# Designing a nanobody against an IS5 family transposase

The target is an IS5 family transposase from Halobacteria, possibly just one domain of it.

Target sequence: MASLRRLAWMCRNLAKQHVDDPDVPAAPDGADGYAQWTQIALILFRVELEKSLRETEDYLNEMPGVLAVFDLDEAPHYSSFCRWENEYRMRELRRLLRA

Starting nanobody: QVQLQESGGGLVQAGGSLRLSCAASGNTSSINAYGWYRQAPGKEREFVAGISSRNTSYADSVKGRFTISRDNAKNTVYLQMNSLKPEDTAVYYCAALLLLEFRIYWGQGTQVTVSS

Modelled complex:
């Protein structure tokens, strides 16, 4: 059962619902130029897998079929996940406080 | 901490229509997006439709027949299903994305059966 690809598709679809520009290419500027939907999808993927940042990078690089779901040729560096998760958590806290 | 409750499933003849509802409770202000997914016996769960404040999208197999919408005052998301086919028979699940938690919450599902 190809459960990892299915999880990746779920994360991609939900992430794209959240952003203004869901059709922007996943990595238009390379390494740290990832689209918002891609960042969110990858964060969701990591959290649902319950894997560390480094384990998630390793998993993605070992599974080209899963990377392809995110429109990627290689996994982002694990430090990008750490930065993105902190940024999105803070954005969500600010959004909820303003509401 | 979000709870999702689907309703509106049932038996309908091919060509008919059905409207599913997904009522959200708990920390509903934190919900960023909703999705409808479905799972037929012996098959994998698949995306049907999604909605947020910004976008809607549909699986190719349901475009033109299904419409997702939301009522923010009632914290409820709907799936209007028209021109139903036997292939649409499945348990339909509501999902909610919460980015503050980086979590996806699921409902219990509602059965839709389309007879030929």

Numbering is sequential along each chain, with no antibody scheme. All structures and outcomes here are model predictions, untested by experiment.

The binder sits on a mostly helical surface. Its CDR3 loop lays hydrophobic side chains against target residues including Leu14, Ile40, Ile43, Val47 and Leu93. CDR2 hydrogen-bonds around the target's Gln17, CDR1 touches His18 and Glu92, and the framework covers Met10. Each mutant is built on and compared with the current lead, initially this design.

## L97M and L99K

Problem: What happens when two CDR3 leucines become methionine and lysine?

Solution: The modelled interface deteriorates sharply, and no reliable pose emerges. In the lead, Leu97 rests on the target's Leu14 and Leu44, and Leu99 on His18, Ile40 and Glu92. Burying lysine's charge may be costly, but either change could be responsible.

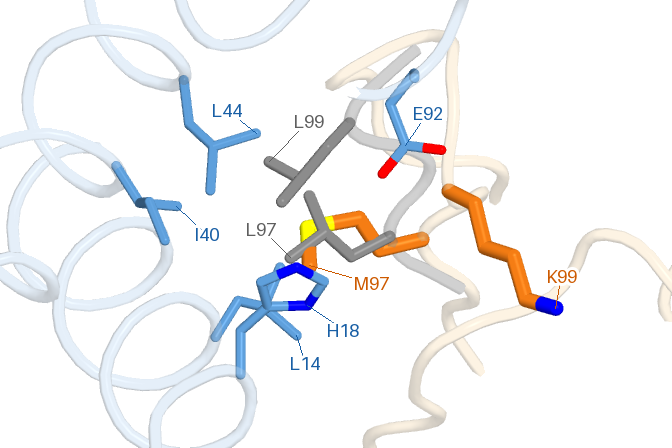
L97M and L99K near Leu14, His18, Ile40, Leu44 and Glu92, with old side chains gray, new ones orange and target residues blue. These views use one predicted model apiece and draw its polar contacts as dashes; a bond that most other predictions lack is treated as absent in the text.

## L100P

Problem: How does proline fare in the middle of CDR3?

Solution: The mutant is a poorer predicted binder, with an uncertain pose. Leu100 lies against the target's Glu92 and Leu93; proline probably shortens that reach and constrains the loop.

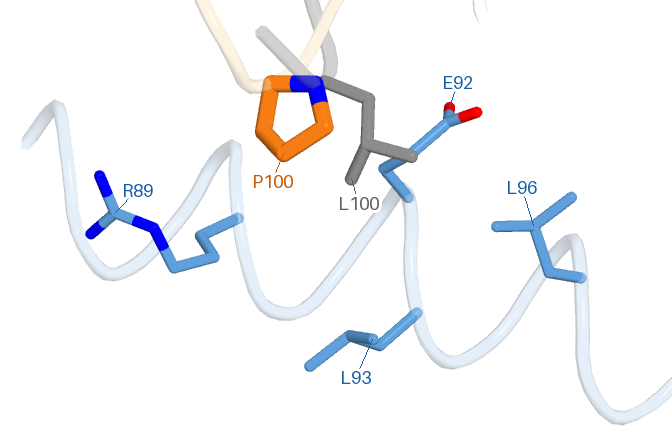
L100P beside the target's Glu92 and Leu93.

## S52L

Problem: What does replacing this CDR2 serine with leucine do?

Solution: It is expected to reduce affinity greatly. Ser52 nestles against the target's Gln17 and hydrogen-bonds to its backbone. Leucine is bulkier and lacks the hydroxyl, which may explain why the mutant cannot be placed reliably.

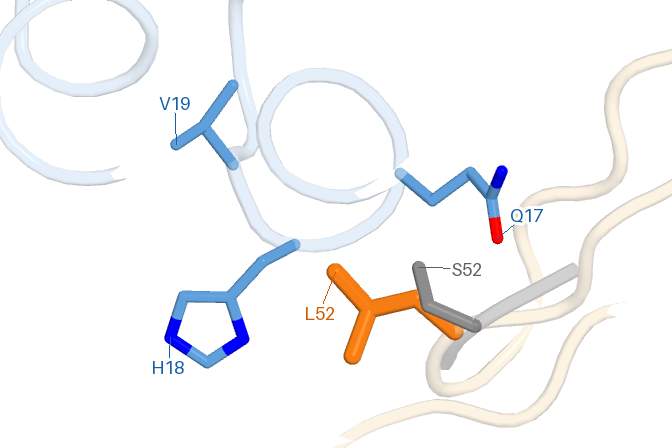
S52L beside the target's Gln17 and His18.

## R54G

Problem: What follows from removing this CDR2 side chain?

Solution: Predicted binding is about the same, and the lead stays. Arg54 forms a salt bridge with the target's Asp20, touches Val19 and hydrogen-bonds to the His18 backbone. Glycine makes no lasting contact, and the binder's Asn55 loses its bond to Val19, so these interactions apparently contribute little overall.

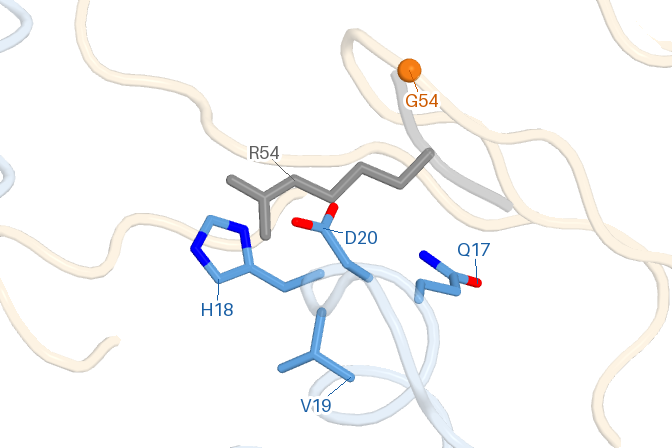
R54G near the target's His18, Val19 and Asp20.

## L100N and F102Y

Problem: How do two more polar CDR3 residues affect the design?

Solution: It is predicted to bind far worse, with no dependable pose. Leu100 covers the target's Glu92 and Leu93, while Phe102 meets Ile43, Val47, Glu85 and Tyr88. Added polar groups may suit these partly greasy surfaces badly, though the two effects cannot be separated here.

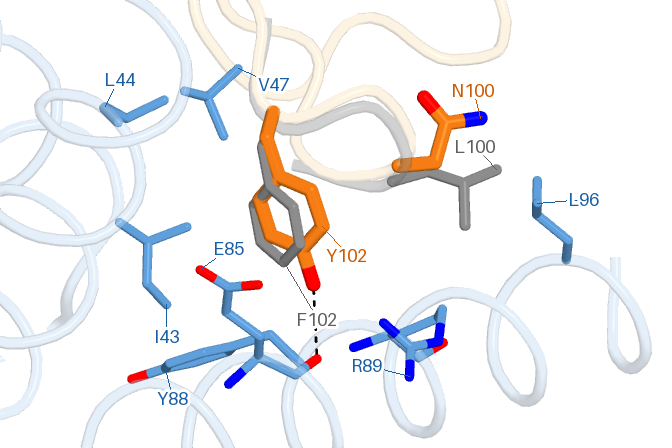
L100N and F102Y near the target's Ile43, Val47, Tyr88 and Leu96.

## S29D

Problem: What does aspartate do at this CDR1 position?

Solution: The modelled interface is neither better nor worse, so the change is dropped. Ser29 only grazes the target's Arg95 and Leu96. Asp29 hydrogen-bonds to Arg95 through its own backbone, with no evident benefit.

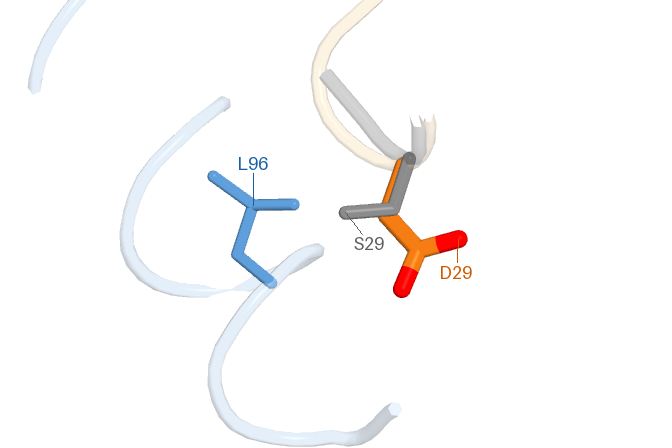
S29D beside the target's Leu96.

## S29Y and I104K

Problem: How does a CDR1 tyrosine fare together with a CDR3 lysine?

Solution: The mutant is far inferior by the score, and its pose is unresolved. Ser29 has little contact to lose, whereas Ile104 leans on the target's Leu14 and Glu48, bonding to the latter through its backbone. Lysine beside Leu14 is a plausible but unproven cause.

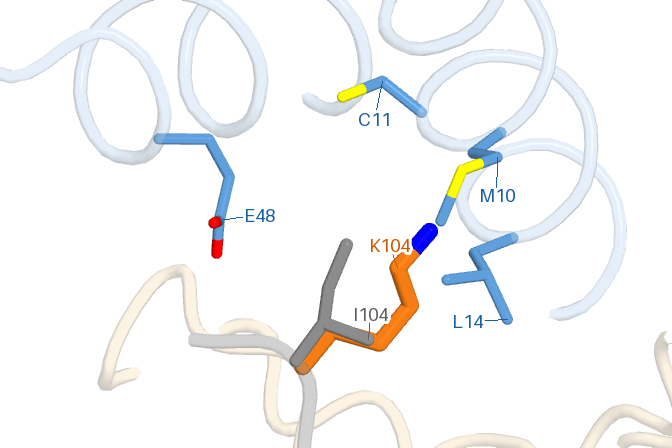
I104K laid onto the earlier design's pose, near the target's Leu14 and Glu48.

## I51W and L100I

Problem: What comes of tryptophan in CDR2 with isoleucine in CDR3?

Solution: The modelled interface improves, and this mutant becomes the current lead. Ile100 keeps leucine's contacts with the target's Glu92 and Leu93 and adds Leu96. Trp51 merely brushes Gln17, losing the backbone hydrogen bond of Ile51, while the binder's Ala33 now meets Gln17. Wider hydrophobic coverage may help, but neither change can be credited alone.

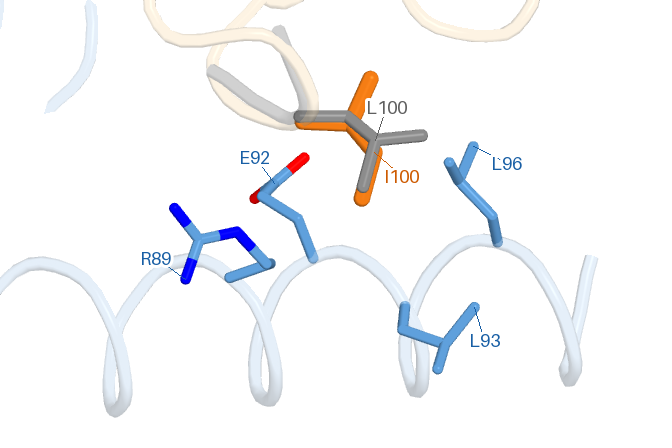
L100I beside the target's Glu92, Leu93 and Leu96.

## N55I

Problem: How does isoleucine compare with this CDR2 asparagine?

Solution: The mutant is predicted to bind worse. In the current lead, Asn55 hydrogen-bonds to the target's Gln17 through both backbone and side chain; Ile55 only rests against it. The binder also loses Ala33's contact with Gln17 and Ile104's bond to Glu48. Polar pairing seems to matter here.

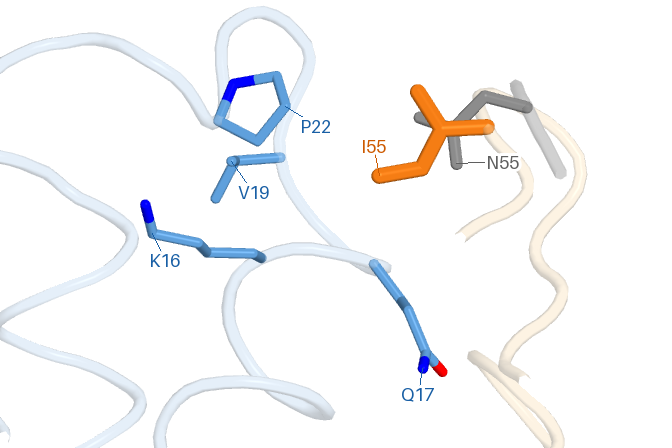
N55I near the target's Gln17 and Val19.

## G50A

Problem: What does one added methyl group in CDR2 do?

Solution: It is expected to reduce affinity. Ala50 presses on the target's Gln17, which glycine scarcely touches, and the binder's Glu44 gains contact with Ser3. However, Ala33 leaves Gln17, Asn55 loses its backbone bond to it, and Arg54 no longer packs against Asp20. The methyl probably displaces its neighbors.

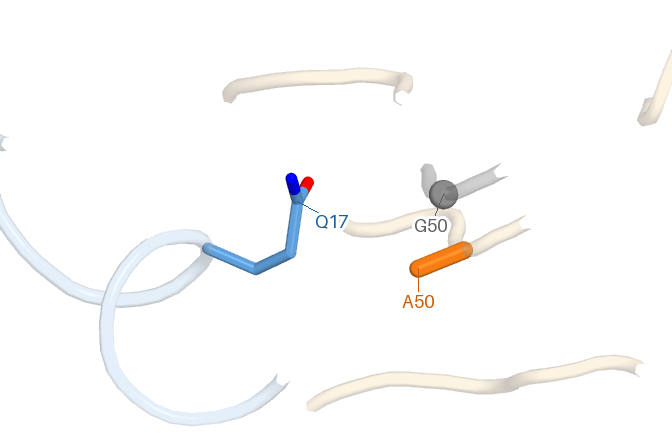
G50A beside the target's Gln17.

## S29R

Problem: What does arginine do at this CDR1 position?

Solution: The mutant is a better predicted binder and takes over as the current lead. Where serine barely reaches the target, Arg29 bonds through its backbone to Arg95 and through its side chain to the Leu96 backbone. Aspartate makes only the first bond, suggesting that the long hydrogen-bond donor supplies the gain.

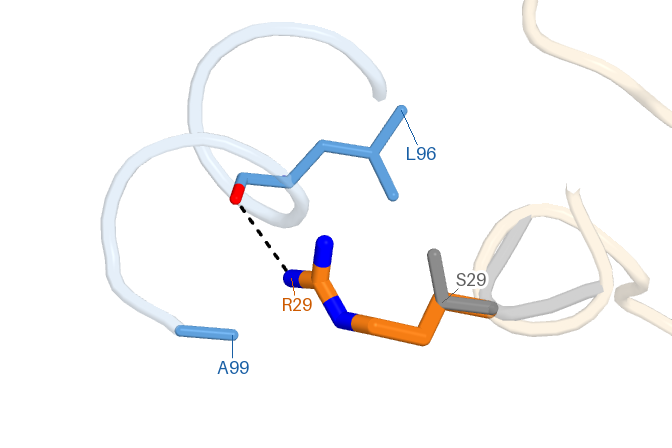
S29R near the target's Leu96 and Ala99.

## R54V and I104L

Problem: How do valine in CDR2 and leucine in CDR3 fare together?

Solution: The modelled interface deteriorates severely, leaving no trustworthy pose. In the lead, Arg54 pairs with the target's Asp20, and Ile104 touches Leu14 and bonds through its backbone to Glu48. Glycine's earlier tolerance at 54 casts suspicion on I104L, but branched valine could also distort CDR2.

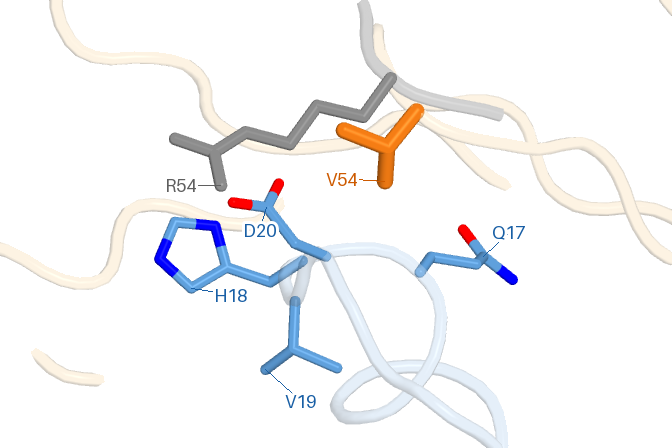
R54V near the target's His18, Val19 and Asp20.

## I100V

Problem: What happens when this CDR3 side chain loses one carbon?

Solution: The mutant is inferior by the score. Valine touches the same target residues, Glu92, Leu93 and Leu96, so the contacts alone do not explain the result. It may fill the space less fully.

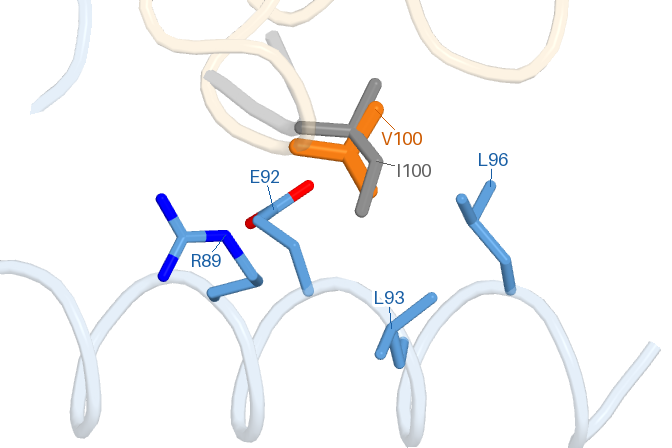
I100V beside the target's Glu92, Leu93 and Leu96.

## I100N

Problem: How does asparagine alone fare at this CDR3 position?

Solution: Predicted binding is much worse. Asn100 retains the target's Glu92 but loses Leu93 and Leu96, probably because its polar amide suits the leucines poorly.

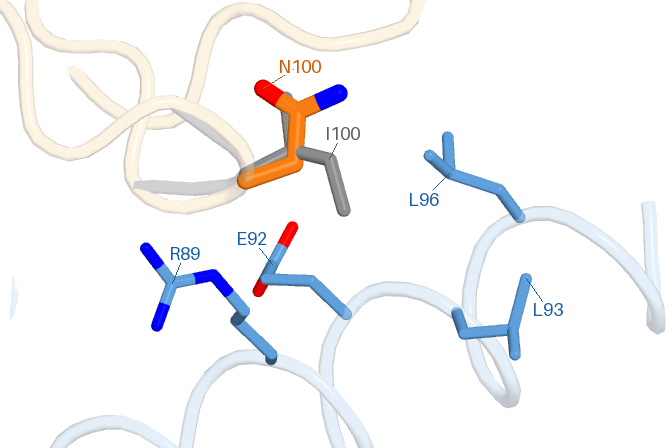
I100N near the target's Glu92, Leu93 and Leu96.

## S52N

Problem: What does replacing this CDR2 serine with asparagine do?

Solution: The mutant is a far poorer predicted binder. Asn52 gives up serine's hold on the target's Gln17 and only skims His18. The binder's Phe47 shifts from Asn13 to Gln17, while Ala33's contact and Asn55's backbone bond with Gln17 disappear. Since leucine also fares badly, small size seems important.

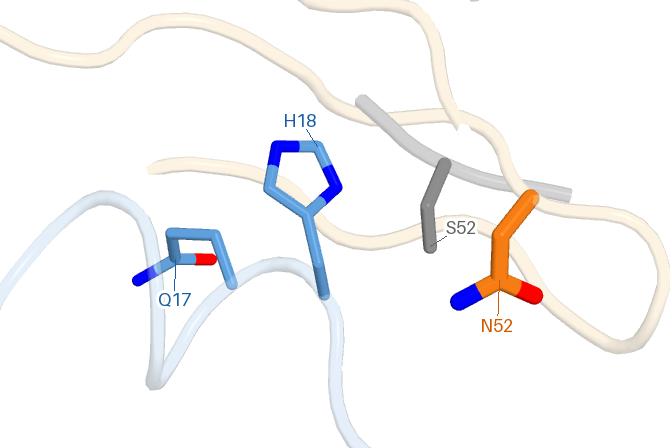
S52N near the target's Gln17 and His18.

## T56N

Problem: How does asparagine compare with this CDR2 threonine?

Solution: The mutant is predicted to bind worse. Both residues hardly touch the target's Gln17, so the contacts offer no explanation.

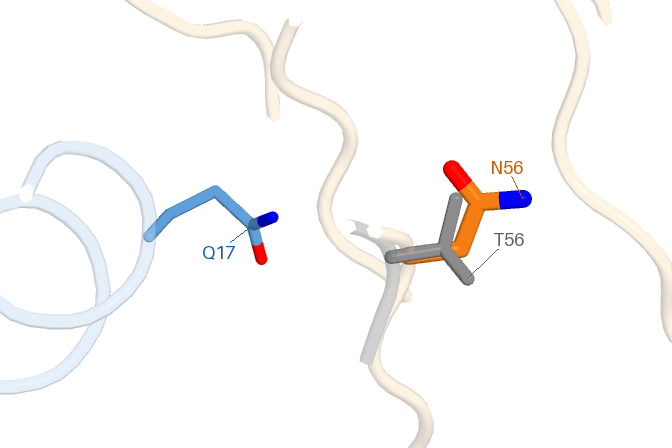
T56N near the target's Gln17.

## F102L

Problem: What happens when leucine replaces this CDR3 aromatic ring?

Solution: The change is expected to enhance affinity and is kept. Leu102 retains phenylalanine's contacts with the target's Ile43, Val47, Glu85 and Arg89 but loses Tyr88, while the binder's Leu97 gains His18. The smaller side chain may let the loop settle more closely.

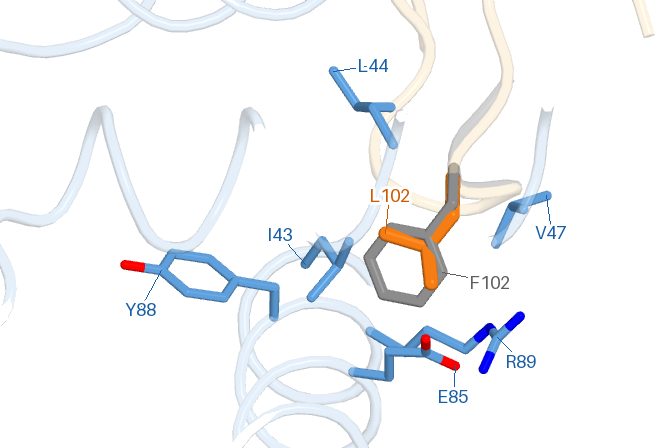
F102L among the target's Ile43, Val47, Glu85, Tyr88 and Arg89.

## The resulting design

The best design carries S29R, I51W, L100I and F102L. It is a far better predicted binder than the start, with a confidently modelled interface.

Final sequence: QVQLQESGGGLVQAGGSLRLSCAASGNTRSINAYGWYRQAPGKEREFVAGWSSRNTSYADSVKGRFTISRDNAKNTVYLQMNSLKPEDTAVYYCAALLLIELRIYWGQGTQVTVSS

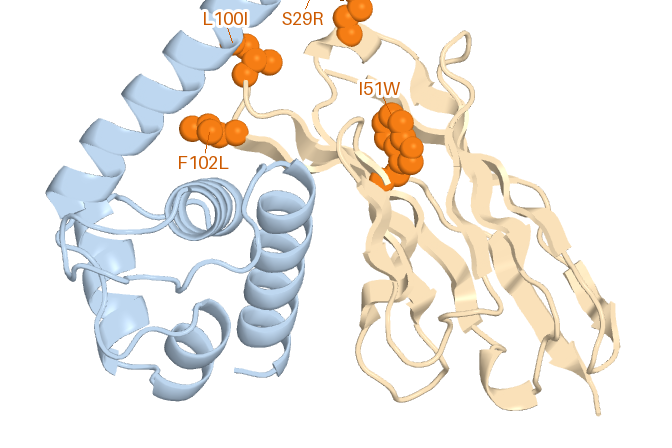
The whole final complex, with the target pale blue, the binder pale orange and side chains that differ from the start as orange spheres.

## What this target wants

The predictions favor a hydrophobic CDR3. Binder positions 97, 99 and 104 retain leucine, leucine and isoleucine around the target's Leu14, His18, Ile40 and Leu44, although they are only varied in paired changes. Position 100 does best with isoleucine against Leu93 and Leu96; valine, proline and especially asparagine are disfavored. Position 102 prefers leucine to phenylalanine against Ile43 and Val47.

Around the target's Gln17, the predictions favor a compact, hydrogen-bonding CDR2 with Gly50, Ser52, Asn55 and Thr56. Avoid enlarging 50 or 52, or making 55 hydrophobic. At the edges, arginine is favored at 29, though its hydrogen bonds are not evident in the final model, while the salt bridge from 54 appears dispensable.